# Side-chain changes at a nanobody interface with a DUF2344 protein

The starting design is a nanobody modelled against a DUF2344 domain-containing protein from Actinomycetota. All structures and binding outcomes here are computational estimates, and none has been measured.

Target sequence: MILRLQTTKVGKIRFASHRDIAKVWERSLRRAEIPLVYSEGFSPRPKISFGLALPTGAESECEYLDFHLDDQKYETSNISSIPQVLTKVLPEGITITGMVKMPKKYVSLQQSVTSTTWGIEVKENTKDVQKWKEIVLTSDELIIKRTRKGKQVVDDIRPYIRAIGVEEDVSKTTIKAELKTQPRSLRPSEFLVAAKPNLTMVRLRRLKQFIDTGDSQIGPLDLGDSLDSDLELCSS

Starting nanobody, numbered sequentially along the chain: DVQLQESGGGLVQAGGSLRLSCAASGSISSFFATGWWRQAPGKEREFVARIRSDGDTNLADSVKGRFTISIDSAENTLALQMNRLKPEDTAVYYCFADNFNKYWGQGTQVTVSS

Predicted starting complex, target first:
């Protein structure tokens, strides 16, 4: 049986790397006595698949992972209690906010997600950020340089930028941005240098992850069957 | 501080057209997305159309091919062009704007007579 979890990552845990979070999950699943299916070969690993990496220091409302439950070793009536059992052993700031049963064959989290939304607090004032936004959205190309396998490559990131909202709250300027994740994930740090002057990140939070099916935008939990989740799964 | 005001509603015969407009008190270009929802009597509010700040649009299946959503940056207005109207399109139409919060207009009545 394959279960998909939606979780938070908020507070001090935000400083744990993606690799550290993977280790936390392996230990927490073991401590909760949740039996996993293991890979074949000389060094079997528990079958856990993580979603898109979250930059170290970022918070999130919407992290995802899939794990393969060995349901021959686990009472089916107890599956609905897995979120509560795991939350007791997970670090503060990681809360399970949804769980679904995945079909036996499915596209991976990293391949299925097509865009994510971010909340980005920046140092620059709202008027300057509004001008920056206008430059970004009216540009035909936004060329950045990045390092790939030790070489500098030139990317046009304009096609990855779907939407930008700007809001001021108590002298803080916050950007809501939808950034594509296919063919690769555009990083918020790359987005903030899309136009001059570059914007300076203060805080970063991933808000939602989306799957574009051509006709609609859905969330990763919409690809599975709800067990006991009362979470809102649809995009607004 | 954000205020949205719809206009252009009214009574029209089936097969006719209407153009709704939404004016914003602030810059409509500051929003992540803007769009239209509608509510028919005795029904829940339903999505009609959305335009993202990159210009990409989404329409409900029931209105695809008949409705067009657009932004007029010079006029600072959001528009909904509604063609080949049906009695089923009768509803109060609400403008909305989306950032971290959602902002709603007061609504404008559209009535399509058979």
């Amino acid at each position: 049986m394959i279960l998909r979890l939606q979780t938070t990552k908020v507070g001090k845990i935000r400083f744990a790397s993606h690799r550290d979070i993977a280790k936390v999950w392996e230990r927490s699943l073991r401590r909760a006595e949740i039996p996993l299916v293991y890979s074949e070969g000389f060094s079997p690993r528990p079958k856990i698949s993580f979603g898109l990496a979250l930059p170290t220091g970022a918070e999130s409302e919407c992290e995802y992972l899939d794990f393969h439950l060995d349901d021959q070793k686990y009472e089916t009536s107890n599956i609905s209690s897995i979120p509560q059992v795991l939350t007791k052993v997970l670090p503060e700031g990681i809360t399970i906010t949804g769980m679904v049963k995945m079909p036996k064959k499915y596209v991976s989290l990293q391949q299925s997600v097509t865009s994510t939304t971010w909340g980005i607090e920046v140092k620059e004032n709202t008027k300057d950020v509004q001008k920056w936004k206008e430059i970004v959205l009216t540009s035909d190309e936004l060329i950045i340089k990045r390092t790939r396998k030790g070489k500098q490559v030139v990317d046009d990131i304009r096609p990855y930028i779907r939407a930008i909202g700007v809001e001021e709250d108590v002298s803080k300027t916050t950007i809501k941005a939808e950034l594509k994740t296919q063919p690769r994930s555009l990083r918020p740090s790359e987005f903030l240098v899309a136009a001059k002057p570059n914007l300076t990140m203060v805080r970063l939070r991933r808000l939602k992850q989306f799957i574009d099916t051509g006709d609609s935008q859905i969330g990763p939990l919409d690809l599975g069957d709800s067990l006991d989740s009362d979470l809102e799964l649809c995009s607004s | 501080d954000v205020q949205l005001q719809e206009s252009g509603g009214g009574l029209v015969q089936a097969g006719g057209s209407l153009r709704l407009s939404c004016a914003a008190s602030g810059s409509i270009s500051s929003f992540f997305a803007t769009g239209w929802w509608r509510q028919a009597p005795g029904k829940e509010r339903e999505f009609v159309a959305r335009i993202r700040s990159d210009g990409d649009t989404n329409l409900a299946d029931s209105v695809k091919g008949r409705f067009t959503i657009s932004i007029d940056s010079a006029e600072n207005t959001l528009a909904l062009q509604m063609n080949r109207l049906k009695p089923e399109d009768t509803a109060v139409y609400y403008c909305f704007a989306d950032n971290f919060n959602k902002y709603w207009g007061q609504g404008t009545q559209v009535t399509v007579s058979s």

The nanobody lies across several target strands and a neighboring helix. Its CDR1 loop hydrogen-bonds to the target's helical Lys133 and packs against the strands, CDR2 gathers around the target's Arg162 and Glu178, and CDR3 reaches the target's Glu167 and Lys176. Each variant is compared with the parent, the best design up to that point.

## 1. Ser53 and Phe100

Glutamine stands in place of the binder's Ser53, which hydrogen-bonds to the target's Ile164 backbone, and tyrosine in place of Phe100, which packs on the target's Gly119, Glu167, Thr174, Ile175, Lys176 and Leu207. The pair is predicted to be severely damaging. No reliable pose emerges, and either enlarged side chain could be responsible.

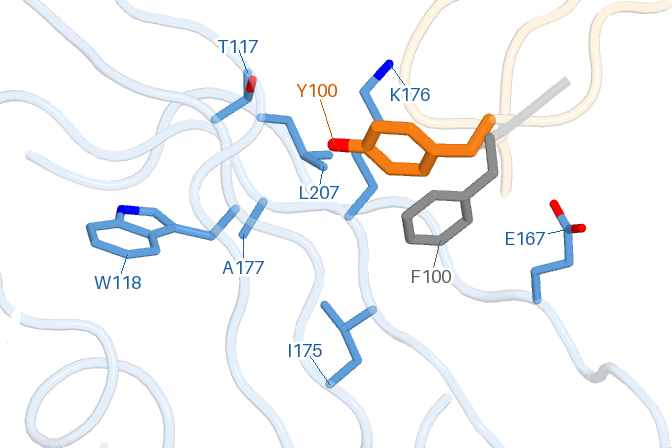
Tyrosine in place of Phe100, overlaid on the parent's pose near target Glu167, Lys176 and Leu207, with the old side chain gray, the new orange and target residues blue. Throughout, dashed lines are the polar contacts of just the one model drawn; the text follows the consensus of the predictions, so the two can differ.

## 2. Asp54 and Tyr103

This variant has glutamate in place of Asp54, which packs on the target's Arg162 and shares a backbone hydrogen bond with it, and phenylalanine in place of Tyr103, which grazes the target's Glu167. The modelled interaction gets much weaker. Although both mutations are conservative, the placement becomes too uncertain to show why.

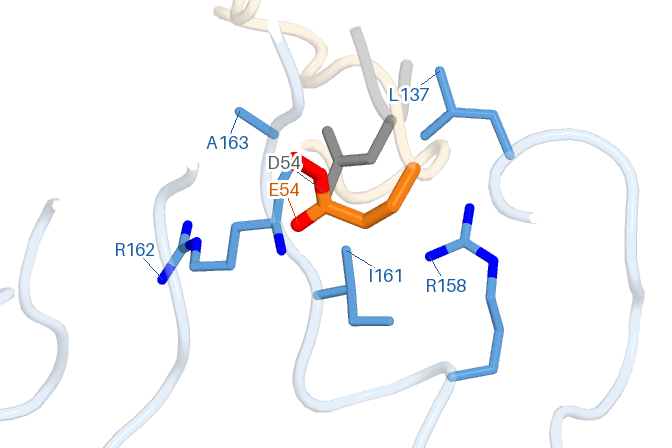
Glutamate in place of Asp54, near target Arg158 and Arg162.

## 3. Phe32

Serine goes in place of the binder's Phe32, whose ring rests on the target's Thr117, Ala163, Lys176, Ala177 and Glu178. This is computed to be highly unfavorable. The nanobody finds no convincing position, probably because a small polar side chain cannot cover the same strand surface.

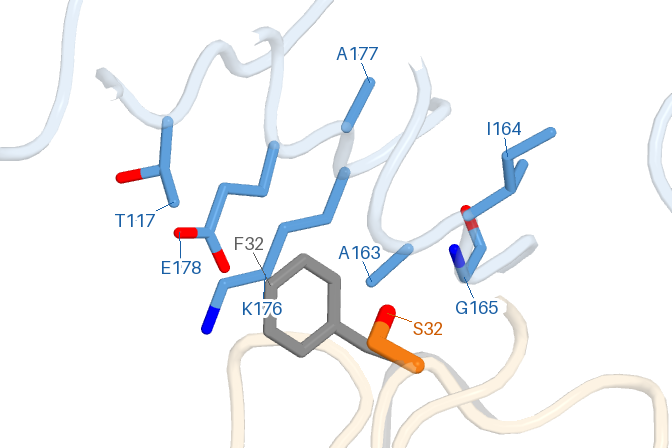
Serine in place of Phe32, overlaid on the parent's pose near target Thr117, Ala163 and Lys176.

## 4. Phe32 and Arg52

Here glutamate is in place of the Phe32 ring and alanine in place of Arg52. The arginine, though near the target's like-charged Arg162, packs on target Ala163, salt-bridges to Glu178 and hydrogen-bonds to Gln217. The combination is predicted to be very damaging. No dependable pose remains; lost ring packing and lost charge pairing may both contribute.

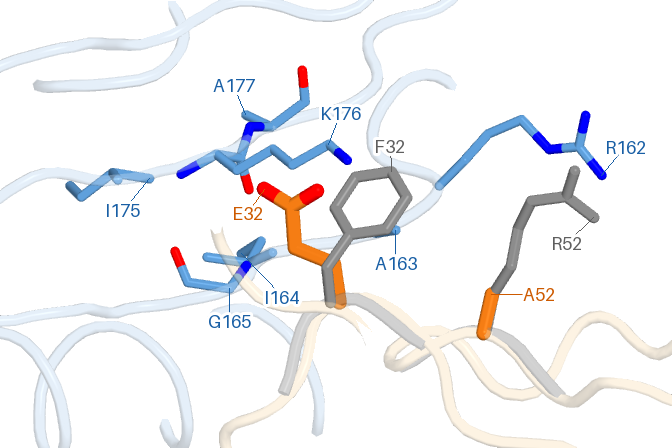
Glutamate in place of Phe32 and alanine in place of Arg52, overlaid on the parent's pose near target Arg162, Ala163 and Lys176.

## 5. Phe32 and Phe100

Both strand-packing rings of the binder change, with tryptophan in place of Phe32 and asparagine in place of Phe100. The modelled interaction weakens sharply, and its geometry is uncertain. Tryptophan may crowd one site or asparagine underfill the other, but their effects cannot be separated.

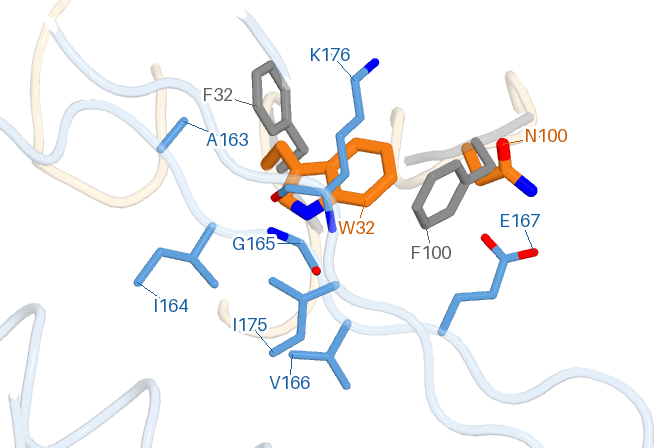
Tryptophan in place of Phe32 and asparagine in place of Phe100, overlaid on the parent's pose near target Ala163, Glu167 and Lys176.

## 6. Asp56

The single mutation is glutamate in place of the binder's Asp56, a salt-bridge partner of the target's Arg162. It is computed to be strongly unfavorable. No trustworthy pose results even though the charge is kept, and the contacts offer no explanation.

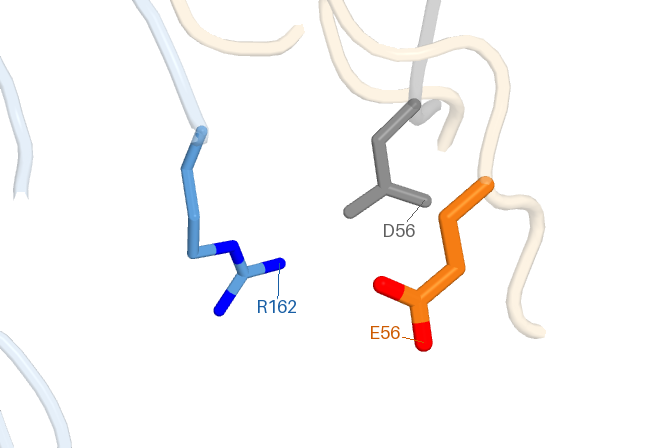
Glutamate in place of Asp56, beside target Arg162.

## 7. Ser53 and Phe100

Lysine appears in place of Ser53, the binder's link to the target's Ile164 backbone, with tyrosine again in place of the strand-packing Phe100. The predicted damage is large, and the nanobody has no settled placement. Lysine may sit poorly near the target's positive residues, but the tyrosine could equally be involved.

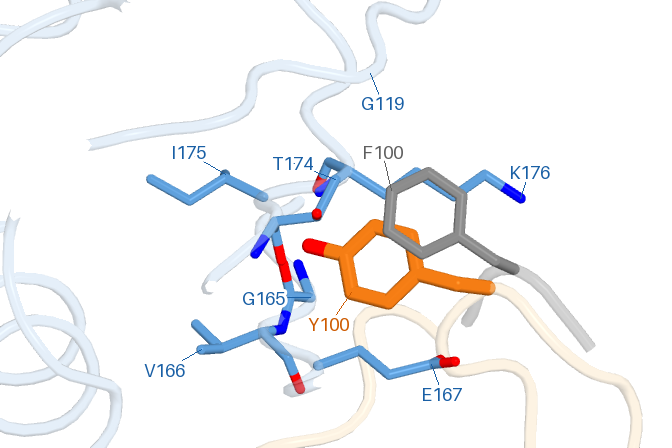
Tyrosine in place of Phe100, overlaid on the parent's pose near target Gly119, Glu167 and Thr174.

## 8. Arg50 and Asp54

Histidine comes in place of Arg50, which makes no consistent target contact, and glycine in place of Asp54, which lies against the target's Arg162. The modelled interaction gets much stronger, and this variant becomes the parent. His50 also lacks a consistent contact, while Gly54 gives up the packing but keeps the backbone hydrogen bond to Arg162. Glycine may relax the loop, or histidine may alter its support; neither is tested alone.

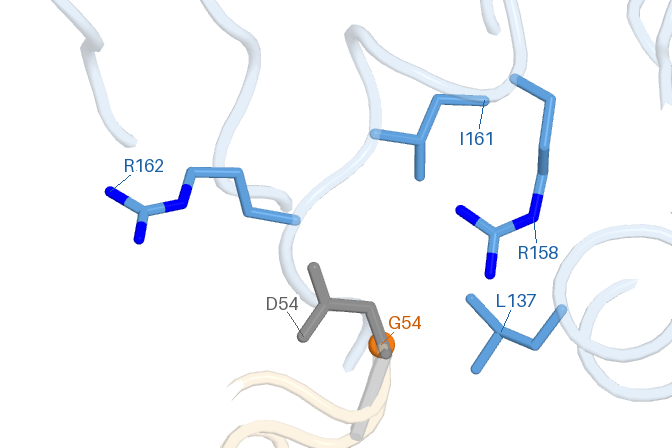
Glycine in place of Asp54, near target Arg158 and Arg162.

## 9. Asp56

The new parent receives glutamate in place of Asp56, which still pairs with the target's Arg162. This time the mutation is predicted to be advantageous, and it is carried forward. Glu56 keeps the salt bridge, so the contacts alone do not explain the gain. The contrast with variant 6 suggests that the longer acid's value depends on the binder's residues at 50 and 54.

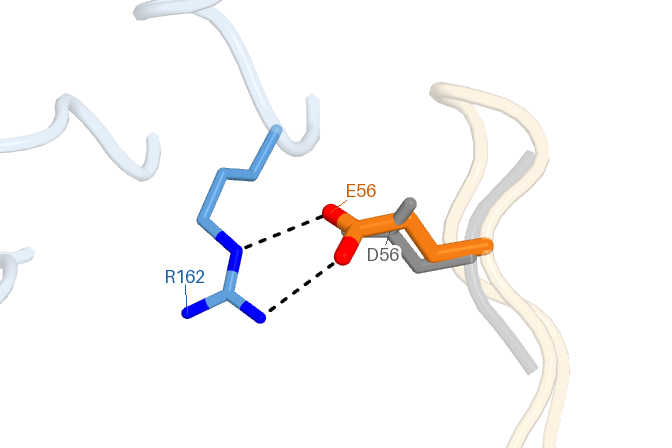
Glutamate in place of Asp56, with target Arg162.

## 10. Glu56 and Asn99

Tryptophan is put in place of the salt-bridging Glu56, and serine in place of Asn99, which packs on the target's Gly165 and hydrogen-bonds to the Val166 backbone and to Lys176. The result is computed to be very unfavorable.

Trp56 merely packs on target Arg162. Ser99 keeps its backbone bond to Lys176 but trades Gly165 and Val166 for Glu167. Elsewhere, the binder's Lys64 gains contact with target Asp215, while Phe31 loses its bond to target Lys133 and Phe100 leaves target Leu207. The missing salt bridge is a plausible cost, though serine may share the blame.

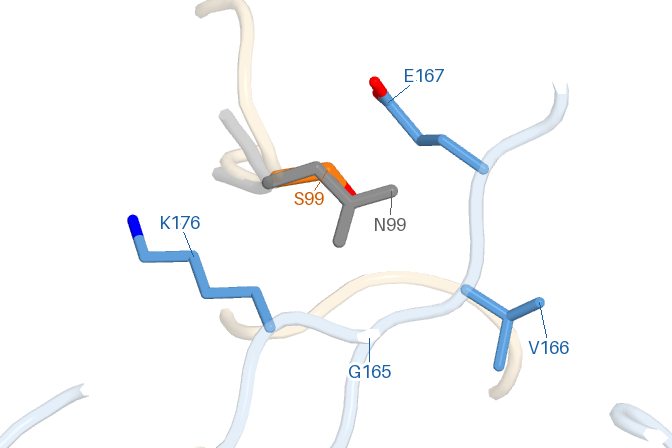
Serine in place of Asn99, near target Gly165, Val166, Glu167 and Lys176.

## 11. Ser29 and Asn99

This variant carries asparagine in place of Ser29, whose backbone bonds to the target's Lys133, and methionine in place of Asn99, the contact for target Gly165, Val166 and Lys176. The modelled interaction strengthens, and both mutations are kept.

Asn29 adds a backbone bond to the target's Gln130. Met99 loses the Val166 hydrogen bond but packs along target Gly165, Val166, Glu167 and Lys176, retaining its backbone bond to the last. A flexible nonpolar chain may suit this strand surface, although either mutation could supply the gain.

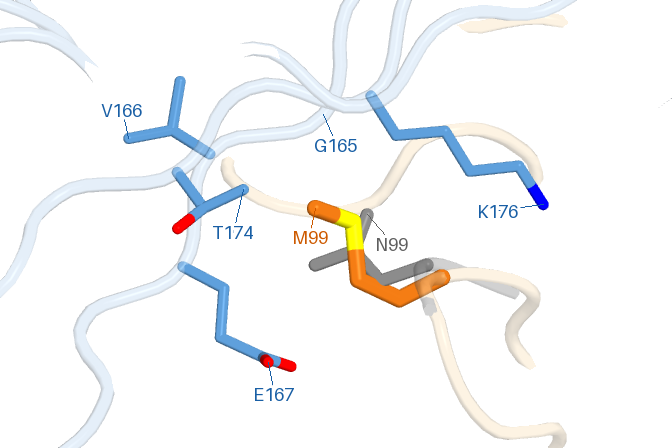
Methionine in place of Asn99, near target Gly165, Val166, Glu167 and Lys176.

## 12. Phe31 and Phe100

Tyrosine stands in place of both Phe31, whose backbone bonds to the target's Lys133, and the strand-packing Phe100. The pair is computed to be unfavorable.

Tyr31 keeps its bond, but Tyr100 no longer packs on target Ile175 or Lys176. The binder's Tyr100, Asn101 and Tyr103 gain hydrogen bonds to target Glu167, while Met99 loses its packing on Gly165 and Val166 and its bond to Lys176. CDR3 appears to shift, and the new polar contacts may not repay the lost fit.

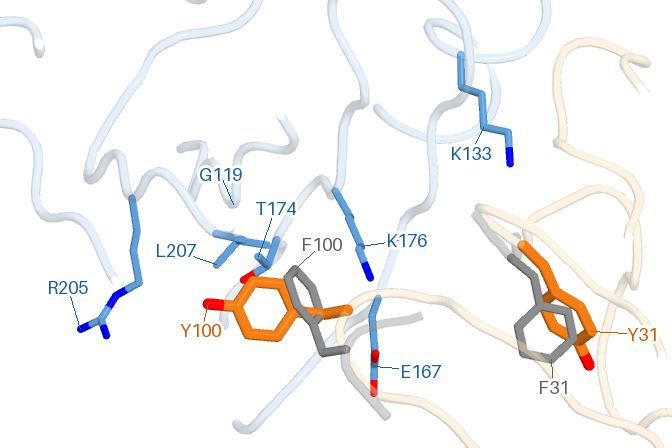
Tyrosines in place of Phe31 and Phe100, near target Lys133, Glu167 and Leu207.

## 13. Phe32 and Ser53

Glutamine goes in place of the strand-covering Phe32, and tyrosine in place of Ser53, which bonds to the target's Ile164 backbone. The modelled interaction becomes far weaker, with no credible pose. Losing the ring could suffice, as variant 3 suggests, leaving tyrosine's share unknown.

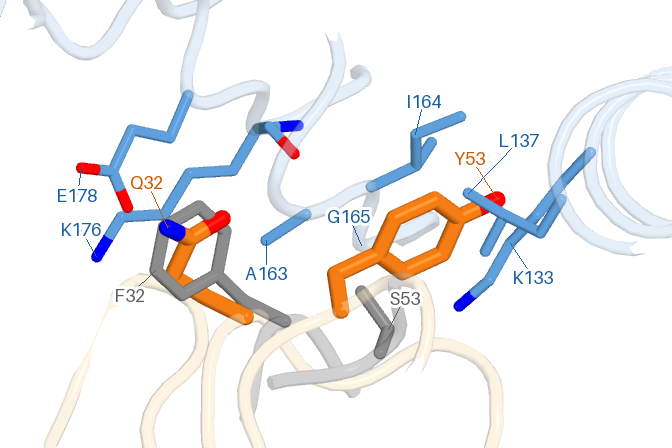
Glutamine in place of Phe32 and tyrosine in place of Ser53, overlaid on the parent's pose near target Lys133, Ile164 and Lys176.

## 14. Phe32

Glycine in place of the binder's Phe32 removes the side chain that spans target Thr117, Ala163 and Lys176 to Glu178. The mutation is predicted to be highly damaging. The nanobody adopts a different pose, with Gly32 only brushing target Arg162 and Ala163, which suggests that the ring helps fix the orientation.

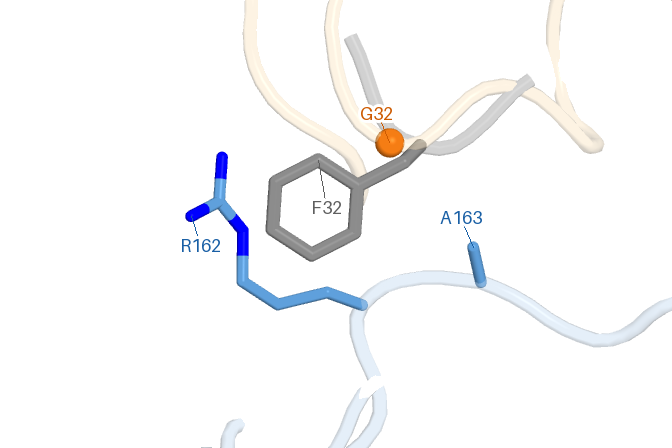
Glycine in place of Phe32, near target Arg162 and Ala163, with the parent overlaid on the variant's pose.

## The resulting design and the target's preferences

Variant 11 is the best overall, with a confidently modelled interface and a much stronger predicted interaction than the start. It carries Asn29, His50, Gly54, Glu56 and Met99.

Final nanobody: DVQLQESGGGLVQAGGSLRLSCAASGSINSFFATGWWRQAPGKEREFVAHIRSGGETNLADSVKGRFTISIDSAENTLALQMNRLKPEDTAVYYCFADMFNKYWGQGTQVTVSS

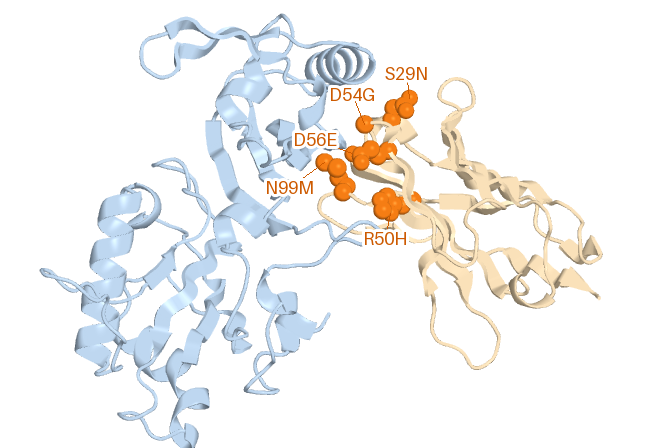
The final complex, with the target pale blue, the binder pale orange and side chains that differ from the start as orange spheres.

The predictions favor nonpolar cover over the target's strands, supplied by the binder's Phe32, Met99 and Phe100. Evidence is firmest at 32, where serine and glycine are each very costly alone; positions 99 and 100 change only alongside other mutations.

Around this core, the favored design pairs charges: binder Glu56 with target Arg162, Arg52 with Glu178, Asp98 with Lys176, and Lys64 with Asp215. Its CDR1 backbone bonds to the target's helix, while small residues at 53 and 54 let CDR2 meet the target's backbone. Glutamate at 56 is favored only with His50 and Gly54 present.

The models argue against shrinking Phe32 and, less conclusively, against enlarging Ser53, making position 100 more polar, or giving up the salt bridges at 52 and 56.